Researcher: The target is the BFD-like [2Fe-2S]-binding domain-containing protein from Wolinella succinogenes, or possibly one domain of it: MFDPHHRVLDRIVCECGGKTTREAIVIFQNTSLPFRKAKKLVTGCDRVCCRKALEKLFDMSFYGEFDLDEIERLLG

The starting binder is an antibody Fv: VH: EVKLVESGGGLVQPGGSLSLSCAASGFTFSNSFMTWVRQPPGKALEWLALIGNKNLGETTEYSASVKGRFTISRDNSQSILYLQMNALRAEDSATYYCTRDQKPAQYIKYWGQGTTLTVSS VL: DIQMTQSPASLSVSVGETVTITCRATKNIILELAWYQQKQGRSPQLLVYAADRLADGVPSRFSGSGSGTQFSLRINSLQSEDFGNYYCQHADDYPFTFGGGTKLEIK

Here is the predicted structure of the unmutated complex.
């Protein structure tokens, strides 16, 4: 699955929202909403910033196959 | 190879009922969101209904045109998607497609060949 | 529900020309739009997703653009195999409605 101690998990995923990467994974794994609506639960906004990272995290969460180093790189 | 094969289309009278089936193979059916889309002869595509995967509780969504009349369901042990259609009307005449998305619940990559329903007197 | 208005309804063009098909949403759908091609007697095929990303195996002469409420599909250097019907579809929230379609006829 993923390293539960990866440093990116405790990082805020987007300045729009207050949720961590760990919290975003939980949200994405427990929703049947399409990507934009699921992203809004994480970020609280309709901005397209953070889309690349959150879209990847959404897909990883759906398939259960994570590359958190890629997510960290995308978050910068 | 992903394969989707619809069946059960035919001729029915207004007010009648019909059940469509879609046999799925080439992927883990229970992990996939599944969708029905229809196309009346010579007209545009119409999104109808979606059913979520097993892990998300197989939640359903319907278009307003069929909500209350149509029921989407699935049998994960047999890898079959169903559409139960009641209170049929002439405007329900269409080719019905079984579909699977490329991204969860969104972009449709895999389409069956379709099965045709005609509703007429 | 979000409605998709697609234009033009039909085009008659020659091989080698460039065409642009447009799609307008009644609400802001950000980038959540797909384009499909349907040849006569066939099931639809995904061309573009997320507004501007080409699906696997789609020729580079196809491109998508737009955001918000206005979107376009562009076909450069039209080929004879490109005739058929084109549909947009939003993927913002259920139901995922389609546009009314554009029939592309080759002269």
């Amino acid at each position: 699955m993923f390293d539960p101690h990866h440093r990116v998990l405790d990082r805020i995923v987007c300045e729009c929202g207050g949720k961590t990467t760990r919290e975003a994974i939980v949200i994405f794994q427990n929703t049947s909403l399409p990507f934009r609506k699921a992203k809004k639960l994480v970020t609280g906004c309709d901005r397209v910033c953070c889309r690349k990272a959150l879209e990847k995290l959404f897909d990883m969460s759906f398939y259960g196959e994570f590359d958190l180093d890629e997510i960290e790189r995308l978050l910068g | 190879e992903v394969k989707l094969v619809e069946s059960g289309g035919g001729l029915v009278q207004p007010g009648g009922s019909l059940s469509l089936s879609c046999a799925a193979s080439g992927f883990t059916f229970s992990n996939s969101f599944m969708t029905w889309v229809r196309q009346p002869p010579g007209k545009a595509l119409e999104w109808l209904a979606l059913i979520g995967n097993k892990n998300l509780g197989e939640t359903t969504e319907y278009s307003a045109s069929v909500k209350g009349r149509f029921t989407i369901s699935r049998d994960n042990s047999q890898s079959i998607l169903y559409l139960q259609m009641n209170a049929l009307r002439a405007e329900d005449s269409a080719t019905y497609y079984c579909t699977r998305d490329q991204k969860p619940a969104q972009y449709i990559k895999y389409w069956g060949q379709g099965t045709t329903l005609t509703v007429s007197s | 529900d979000i409605q998709m208005t697609q234009s033009p309804a039909s085009l008659s063009v020659s091989v080698g020309e460039t065409v642009t098909i447009t799609c307008r949403a009644t609400k802001n759908i950000i980038l959540e739009l797909a384009w499909y091609q349907q040849k006569q007697g066939r099931s639809p095929q995904l061309l573009v997703y997320a507004a501007d990303r080409l699906a696997d195996g789609v020729p580079s002469r196809f491109s998508g653009s737009g955001s918000g409420t206005q979107f376009s599909l562009r076909i450069n250097s039209l080929q004879s195999e490109d005739f058929g019907n084109y549909y947009c579809q939003h993927a913002d929230d259920y139901p995922f409605t389609f546009g009314g379609g554009t029939k592309l006829e080759i002269k």

What is the site like?

Modeller: Numbering is sequential along each chain; binder residues carry VH or VL, and all others are the target's. VH faces the loop from T31 to P34 and nonpolar helix residues F35, F58 and F62. VL reaches P34 too, along with a charged patch including R36, K37, R51 and E55. Every structure and outcome here is a computer prediction, not a measurement.

Researcher: The first trial is VL R53→Y/D93→Y. VL R53 forms a salt bridge with E55 but sits near the like-charged R51, and VL D93 rests against K37. Does this variant enhance binding?

Modeller: No, it reduces predicted binding. VL Y93 spreads over L33, P34 and K37, while VL Y53 only grazes K52. Losing the salt bridge may outweigh the added packing, though either substitution could be responsible.

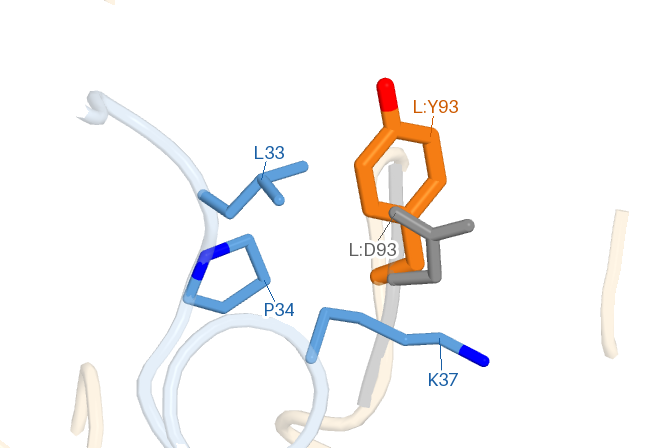
VL D93→Y beside L33, P34 and K37, with the old side chain gray, the new one orange and target residues blue. These views use one predicted model apiece and draw its polar contacts as dashes; the text follows the consensus of the predictions, so the two can differ.

Researcher: Next is VH F33→Y/Q106→Y. VH F33 lies against S32 and F62, and VH Q106 against P34 and F35. What happens to binding?

Modeller: Predicted binding decreases. VH Y33 keeps F62 but loses S32, VH Y106 trades F35 for F58, and VL D92 stops packing against R36. The larger side chains may shift the fit across both chains.

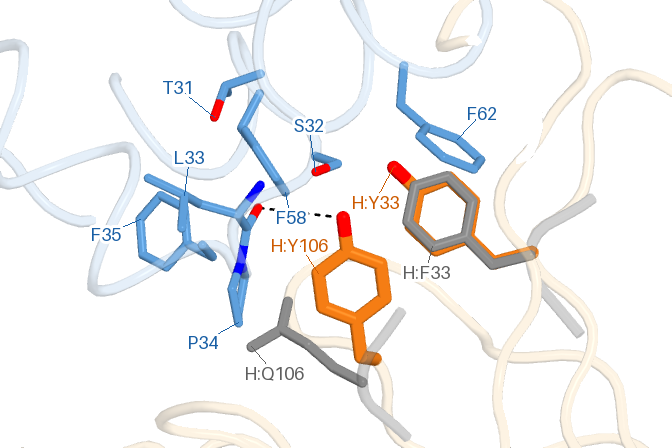
VH F33→Y/Q106→Y with S32, P34, F35, F58 and F62.

Researcher: VL F96 sits against P34. Is the effect of VL F96→Y on affinity positive, negative or null?

Modeller: Negative, in the model. The tyrosine only brushes P34. Proline packs well against aromatic rings, and the added hydroxyl probably pushes this one out of position.

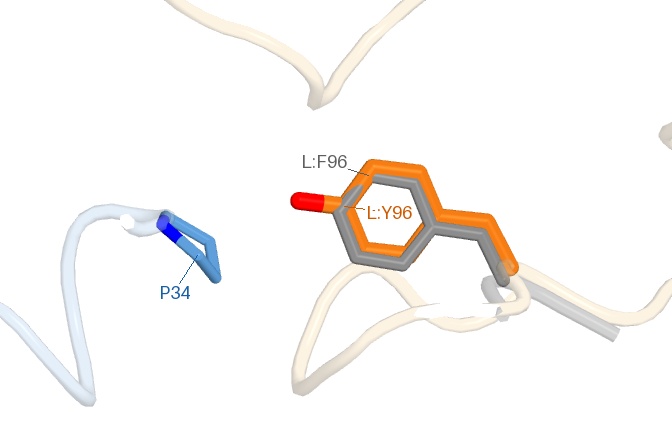
VL F96→Y next to P34.

Researcher: VL E32 lies along R36 and forms a salt bridge with R51. Does VL E32→W enhance binding?

Modeller: No, predicted binding falls sharply, and the model cannot place the antibody reliably. A small acid suits a spot between arginines; tryptophan removes the charge and is probably too bulky as well.

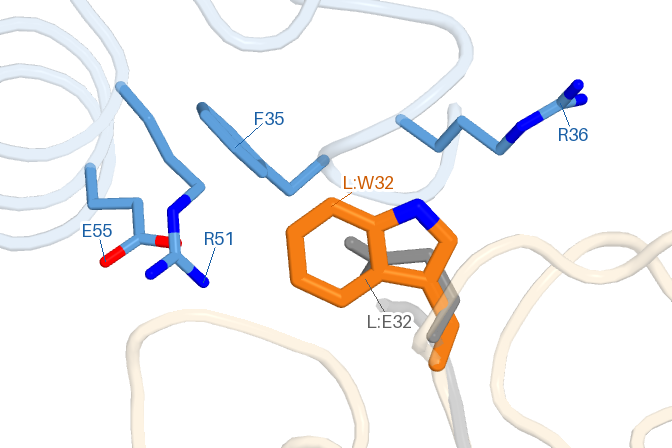
VL E32→W with F35, R36, R51 and E55.

Researcher: Take VL L31→E/D93→T. VL L31 leans on R51, and VL D93 on K37. What happens?

Modeller: Computed binding decreases. VL E31 packs against V48 and R51 and gains a salt bridge with R51. However, VL T93 only skims P34 and K37, and VL D92 loses its packing with R36. Those losses may outweigh the new charge pair, but neither substitution is tested alone.

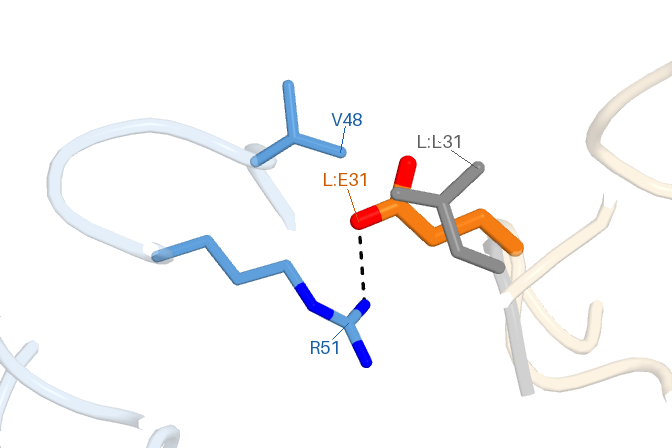
VL L31→E beside V48 and R51.

Researcher: VH L56 covers N30, T31 and S32, and VH K103 has a salt bridge with D59. Is VH L56→F/K103→V positive, negative or null?

Modeller: Negative for predicted affinity. VH F56 exchanges N30 for F62. VH V103 touches F58, D59, F62 and Y63 but cannot form the salt bridge, and VH F33 loses S32. The extra nonpolar contact may not repay the lost charge and the altered fit around the target loop.

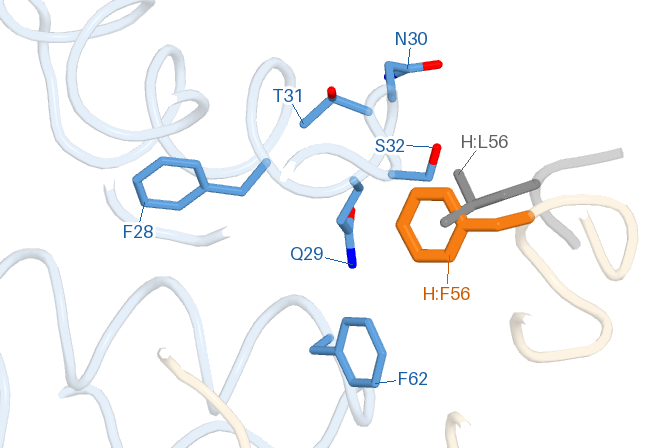
VH L56→F with N30, T31, S32 and F62.

Researcher: Now VH K103→R/P104→T. The lysine pairs with D59, and the proline sits against F58 and F62. Does this enhance binding?

Modeller: Yes, it enhances predicted binding, and this variant becomes the current lead. VH R103 lies against F58 and D59 without the salt bridge, and VH T104 keeps only F58. These contacts don't explain the gain. Arginine offers more hydrogen-bond donors and removing proline frees the backbone, so either might help CDR-H3 settle.

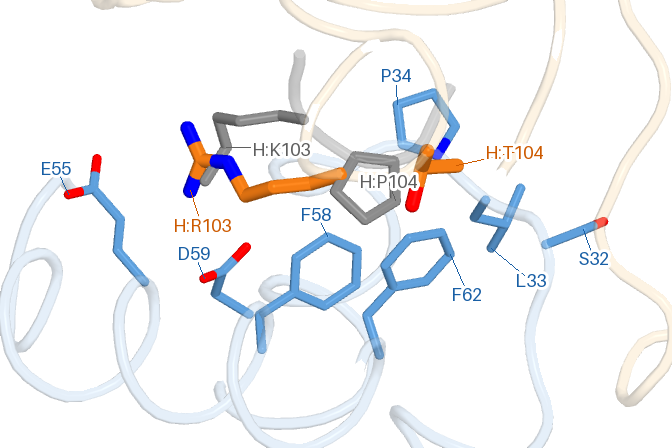
VH K103→R/P104→T with F58, D59 and F62.

Researcher: On that lead, what happens with VL I30→V/D93→E? VL I30 contacts R36 and D46, and VL D93 contacts K37.

Modeller: Predicted binding stays about the same, so neither is kept. VL V30 holds R36 but loses D46, while VL E93 and VL D92 each gain a salt bridge with K37. The changes may offset one another, or simply matter little.

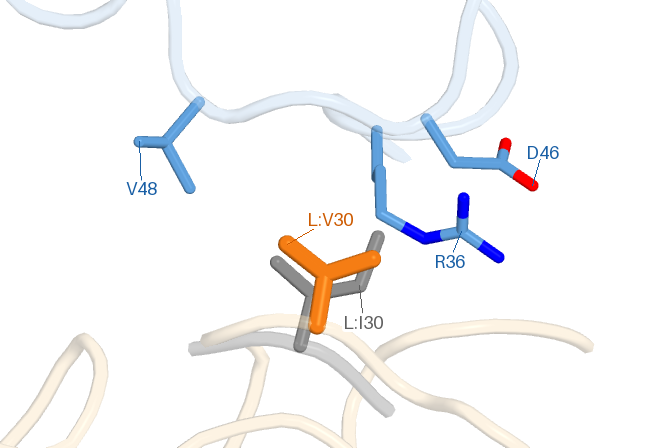
VL I30→V near R36, D46 and V48.

Researcher: VH N53 is only just in contact with F62. Is VH N53→V positive, negative or null?

Modeller: Essentially null in the prediction, and the lead stands. Valine does settle against F62, a sensible nonpolar match, but apparently adds too little here to register.

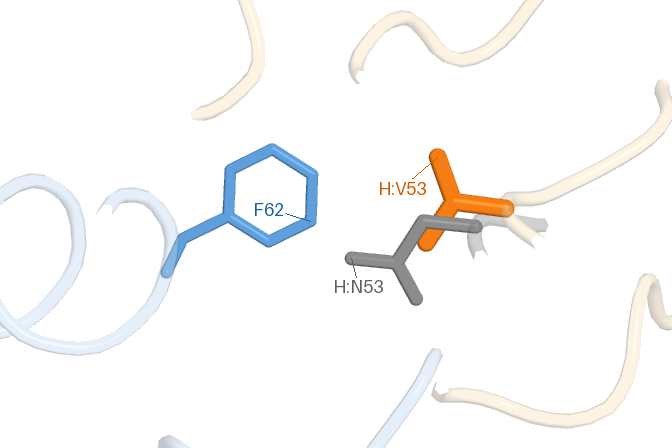
VH N53→V beside F62.

Researcher: VH G52 has no consistent contact with the target. Does VH G52→S enhance binding?

Modeller: No, predicted binding is practically unaltered, and glycine stays. The serine just grazes S32, which suggests room for a small side chain but little to gain from this one.

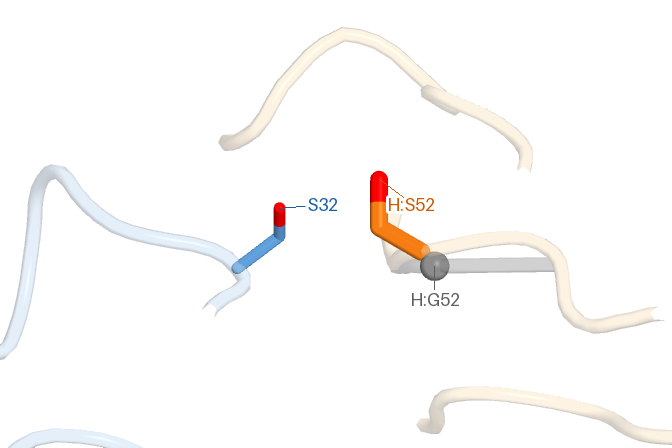
VH G52→S near S32.

Researcher: Next is VH L56→N with VL F96→L. The first position covers N30 through S32, and the second meets P34. What happens to binding?

Modeller: It decreases steeply in the model. VH N56 makes only glancing contact with T31 and S32, and VL L96 no longer holds P34. The target loop loses nonpolar support at both ends, a likely cause, though I can't divide the loss between them.

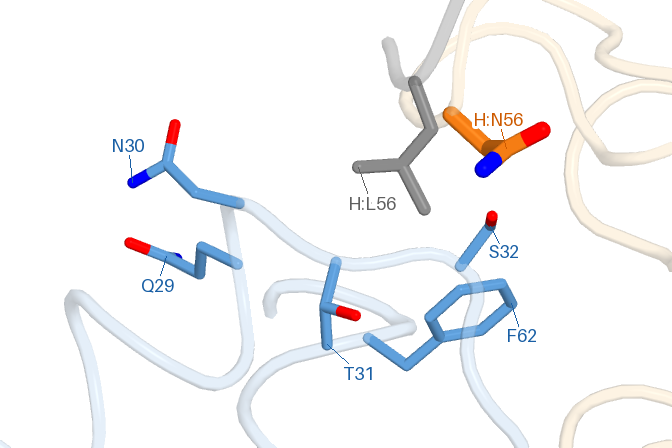
VH L56→N with N30, T31, S32 and F62.

Researcher: VH R103 rests on F58 and D59. VL Y94 hydrogen-bonds to the backbone of S32 and lies against P34. What is the effect of VH R103→I with VL Y94→T?

Modeller: Strongly negative for predicted affinity, with no dependable bound arrangement. Both replacements are short and branched. Threonine probably cannot reach the backbone as tyrosine does, and isoleucine lacks arginine's length and polar tip. Either could account for it.

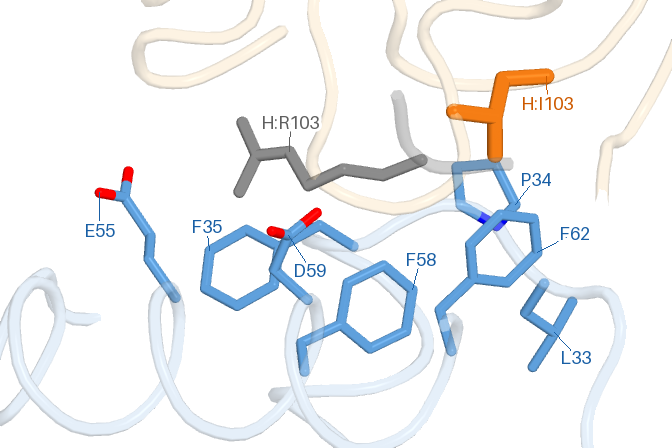
VH R103→I, laid onto the earlier design's pose, with F58, D59 and F62.

Researcher: VH A105 makes no regular contact with the target. Does VH A105→L enhance binding?

Modeller: Yes, predicted binding improves, making this the current lead. Leucine reaches F35 and E55, probably covering surface that alanine leaves open. Elsewhere, VH N53 now packs against F62 and VH R103 against S32, so the benefit may extend beyond the leucine itself.

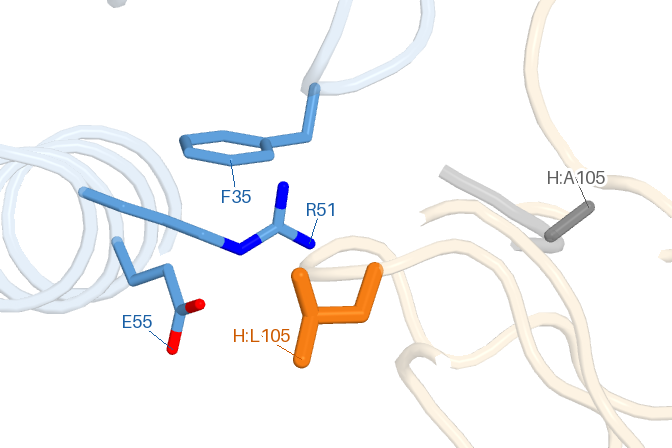
VH A105→L with F35, R51 and E55, the old binder laid onto the new pose.

Researcher: Then comes VH N53→V/D101→I. VH N53 now contacts F62, while VH D101 has no lasting target contact. What happens?

Modeller: Predicted binding increases, and both substitutions enter the current lead. VH V53 stays against F62, and VH N31 and VH L56 join it there. VH I101 still makes no steady contact, so any effect is presumably indirect, perhaps through the shape of CDR-H3. The valine alone is neutral on an earlier lead, but that different background prevents crediting the isoleucine outright.

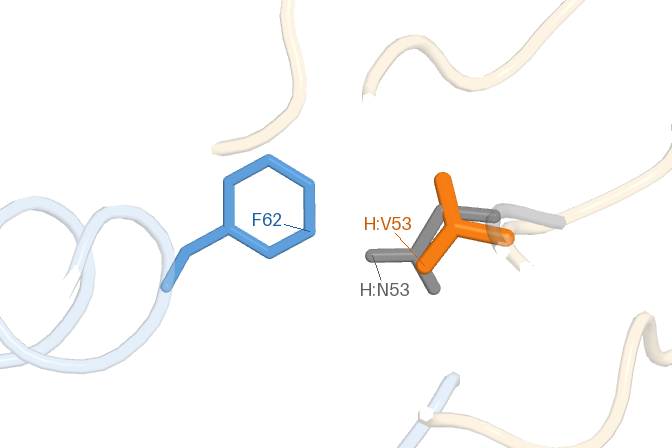
VH N53→V against F62.

Researcher: VH T59 hydrogen-bonds to S32. Is VH T59→D positive, negative or null?

Modeller: About null in the model, so threonine stays. Aspartate keeps the hydrogen bond and adds some packing against S32. Either polar side chain seems able to serve that serine.

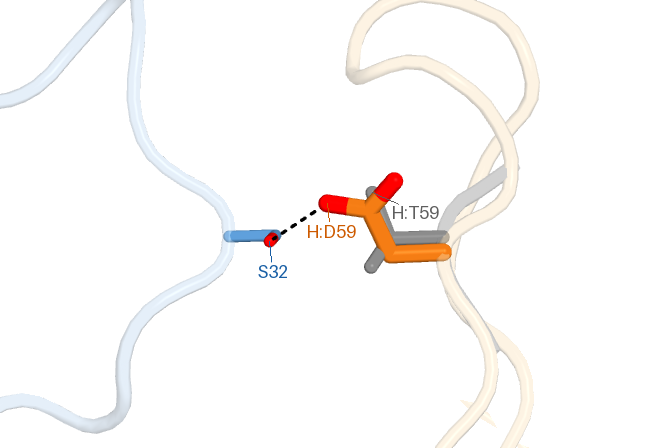
VH T59→D beside S32.

Researcher: In the current lead, VH R103 hydrogen-bonds to the backbone of T31 and L33 and lies against S32, F58 and F62. Does VH R103→S enhance binding?

Modeller: No, it greatly reduces predicted binding. Serine makes only faint contact with D59 and Y63. VH N31 and VH L56 lose F62, and VH T104 loses a hydrogen bond to D59. Arginine appears to span the target's loop and helix, holding its neighbours in place, and serine is too short for that.

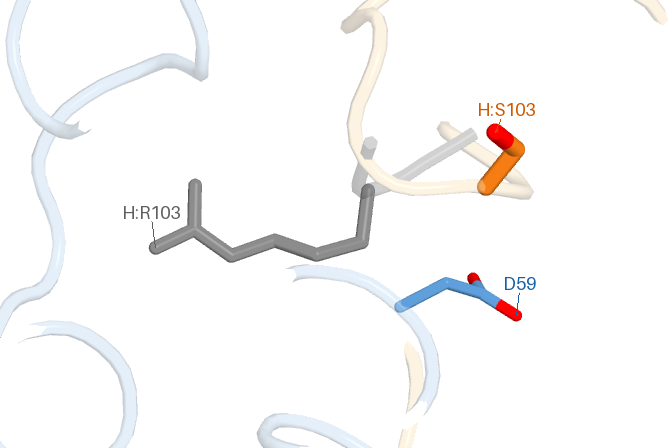
VH R103→S with D59, the old binder laid onto the new pose.

Researcher: VH L105 contacts F35 and E55. What happens with VH L105→I?

Modeller: Predicted binding decreases, and leucine stays. Isoleucine keeps E55 but loses F35. The side chains are equal in size, so branching nearer the backbone probably leaves isoleucine short of the ring.

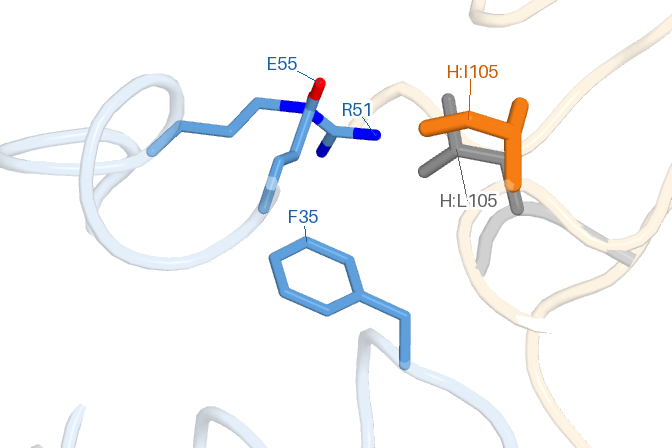
VH L105→I with F35, R51 and E55.

Researcher: Which design is best overall?

Modeller: The one carrying VH N53→V/D101→I/K103→R/P104→T/A105→L, with VL unchanged. It is predicted to bind far better than the starting design, with a confidently modelled interface: VH: EVKLVESGGGLVQPGGSLSLSCAASGFTFSNSFMTWVRQPPGKALEWLALIGVKNLGETTEYSASVKGRFTISRDNSQSILYLQMNALRAEDSATYYCTRIQRTLQYIKYWGQGTTLTVSS VL: DIQMTQSPASLSVSVGETVTITCRATKNIILELAWYQQKQGRSPQLLVYAADRLADGVPSRFSGSGSGTQFSLRINSLQSEDFGNYYCQHADDYPFTFGGGTKLEIK

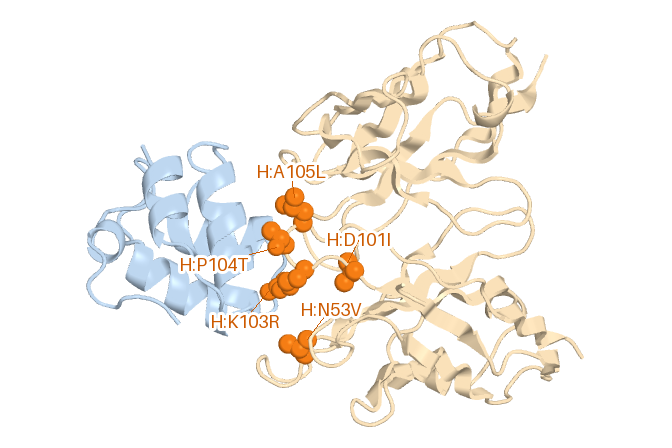
The final complex, with the target pale blue, the binder pale orange and side chains that differ from the start as orange spheres.

Researcher: So what does this target want from a binder?

Modeller: In CDR-H3, the predictions favor a long side chain with hydrogen-bond donors, VH R103, reaching the backbone of T31 and L33 while lying across F58 and F62. Beside it, VH T104 hydrogen-bonds to D59, and VH L105 has the nonpolar shape to reach F35. VH I101 accompanies a gain, though its role is unresolved.

They also favor nonpolar cover for F62 and the neighbouring loop, from VH F33, VH V53 and VH L56, with a polar partner for S32 at VH position 59. P34 suits the aromatic rings of VL Y94 and VL F96. The arginine patch favors an acid at VL E32, and the best design also keeps VL D92 paired with R36 and K37, and VL R53 with E55.

The predictions argue against shortening VH R103, branching VH position 105 close to the backbone, adding a hydroxyl to VL F96, or putting a bulky neutral ring at VL E32. Added contacts or salt bridges do not reliably improve modelled binding, especially when existing ones are given up for them.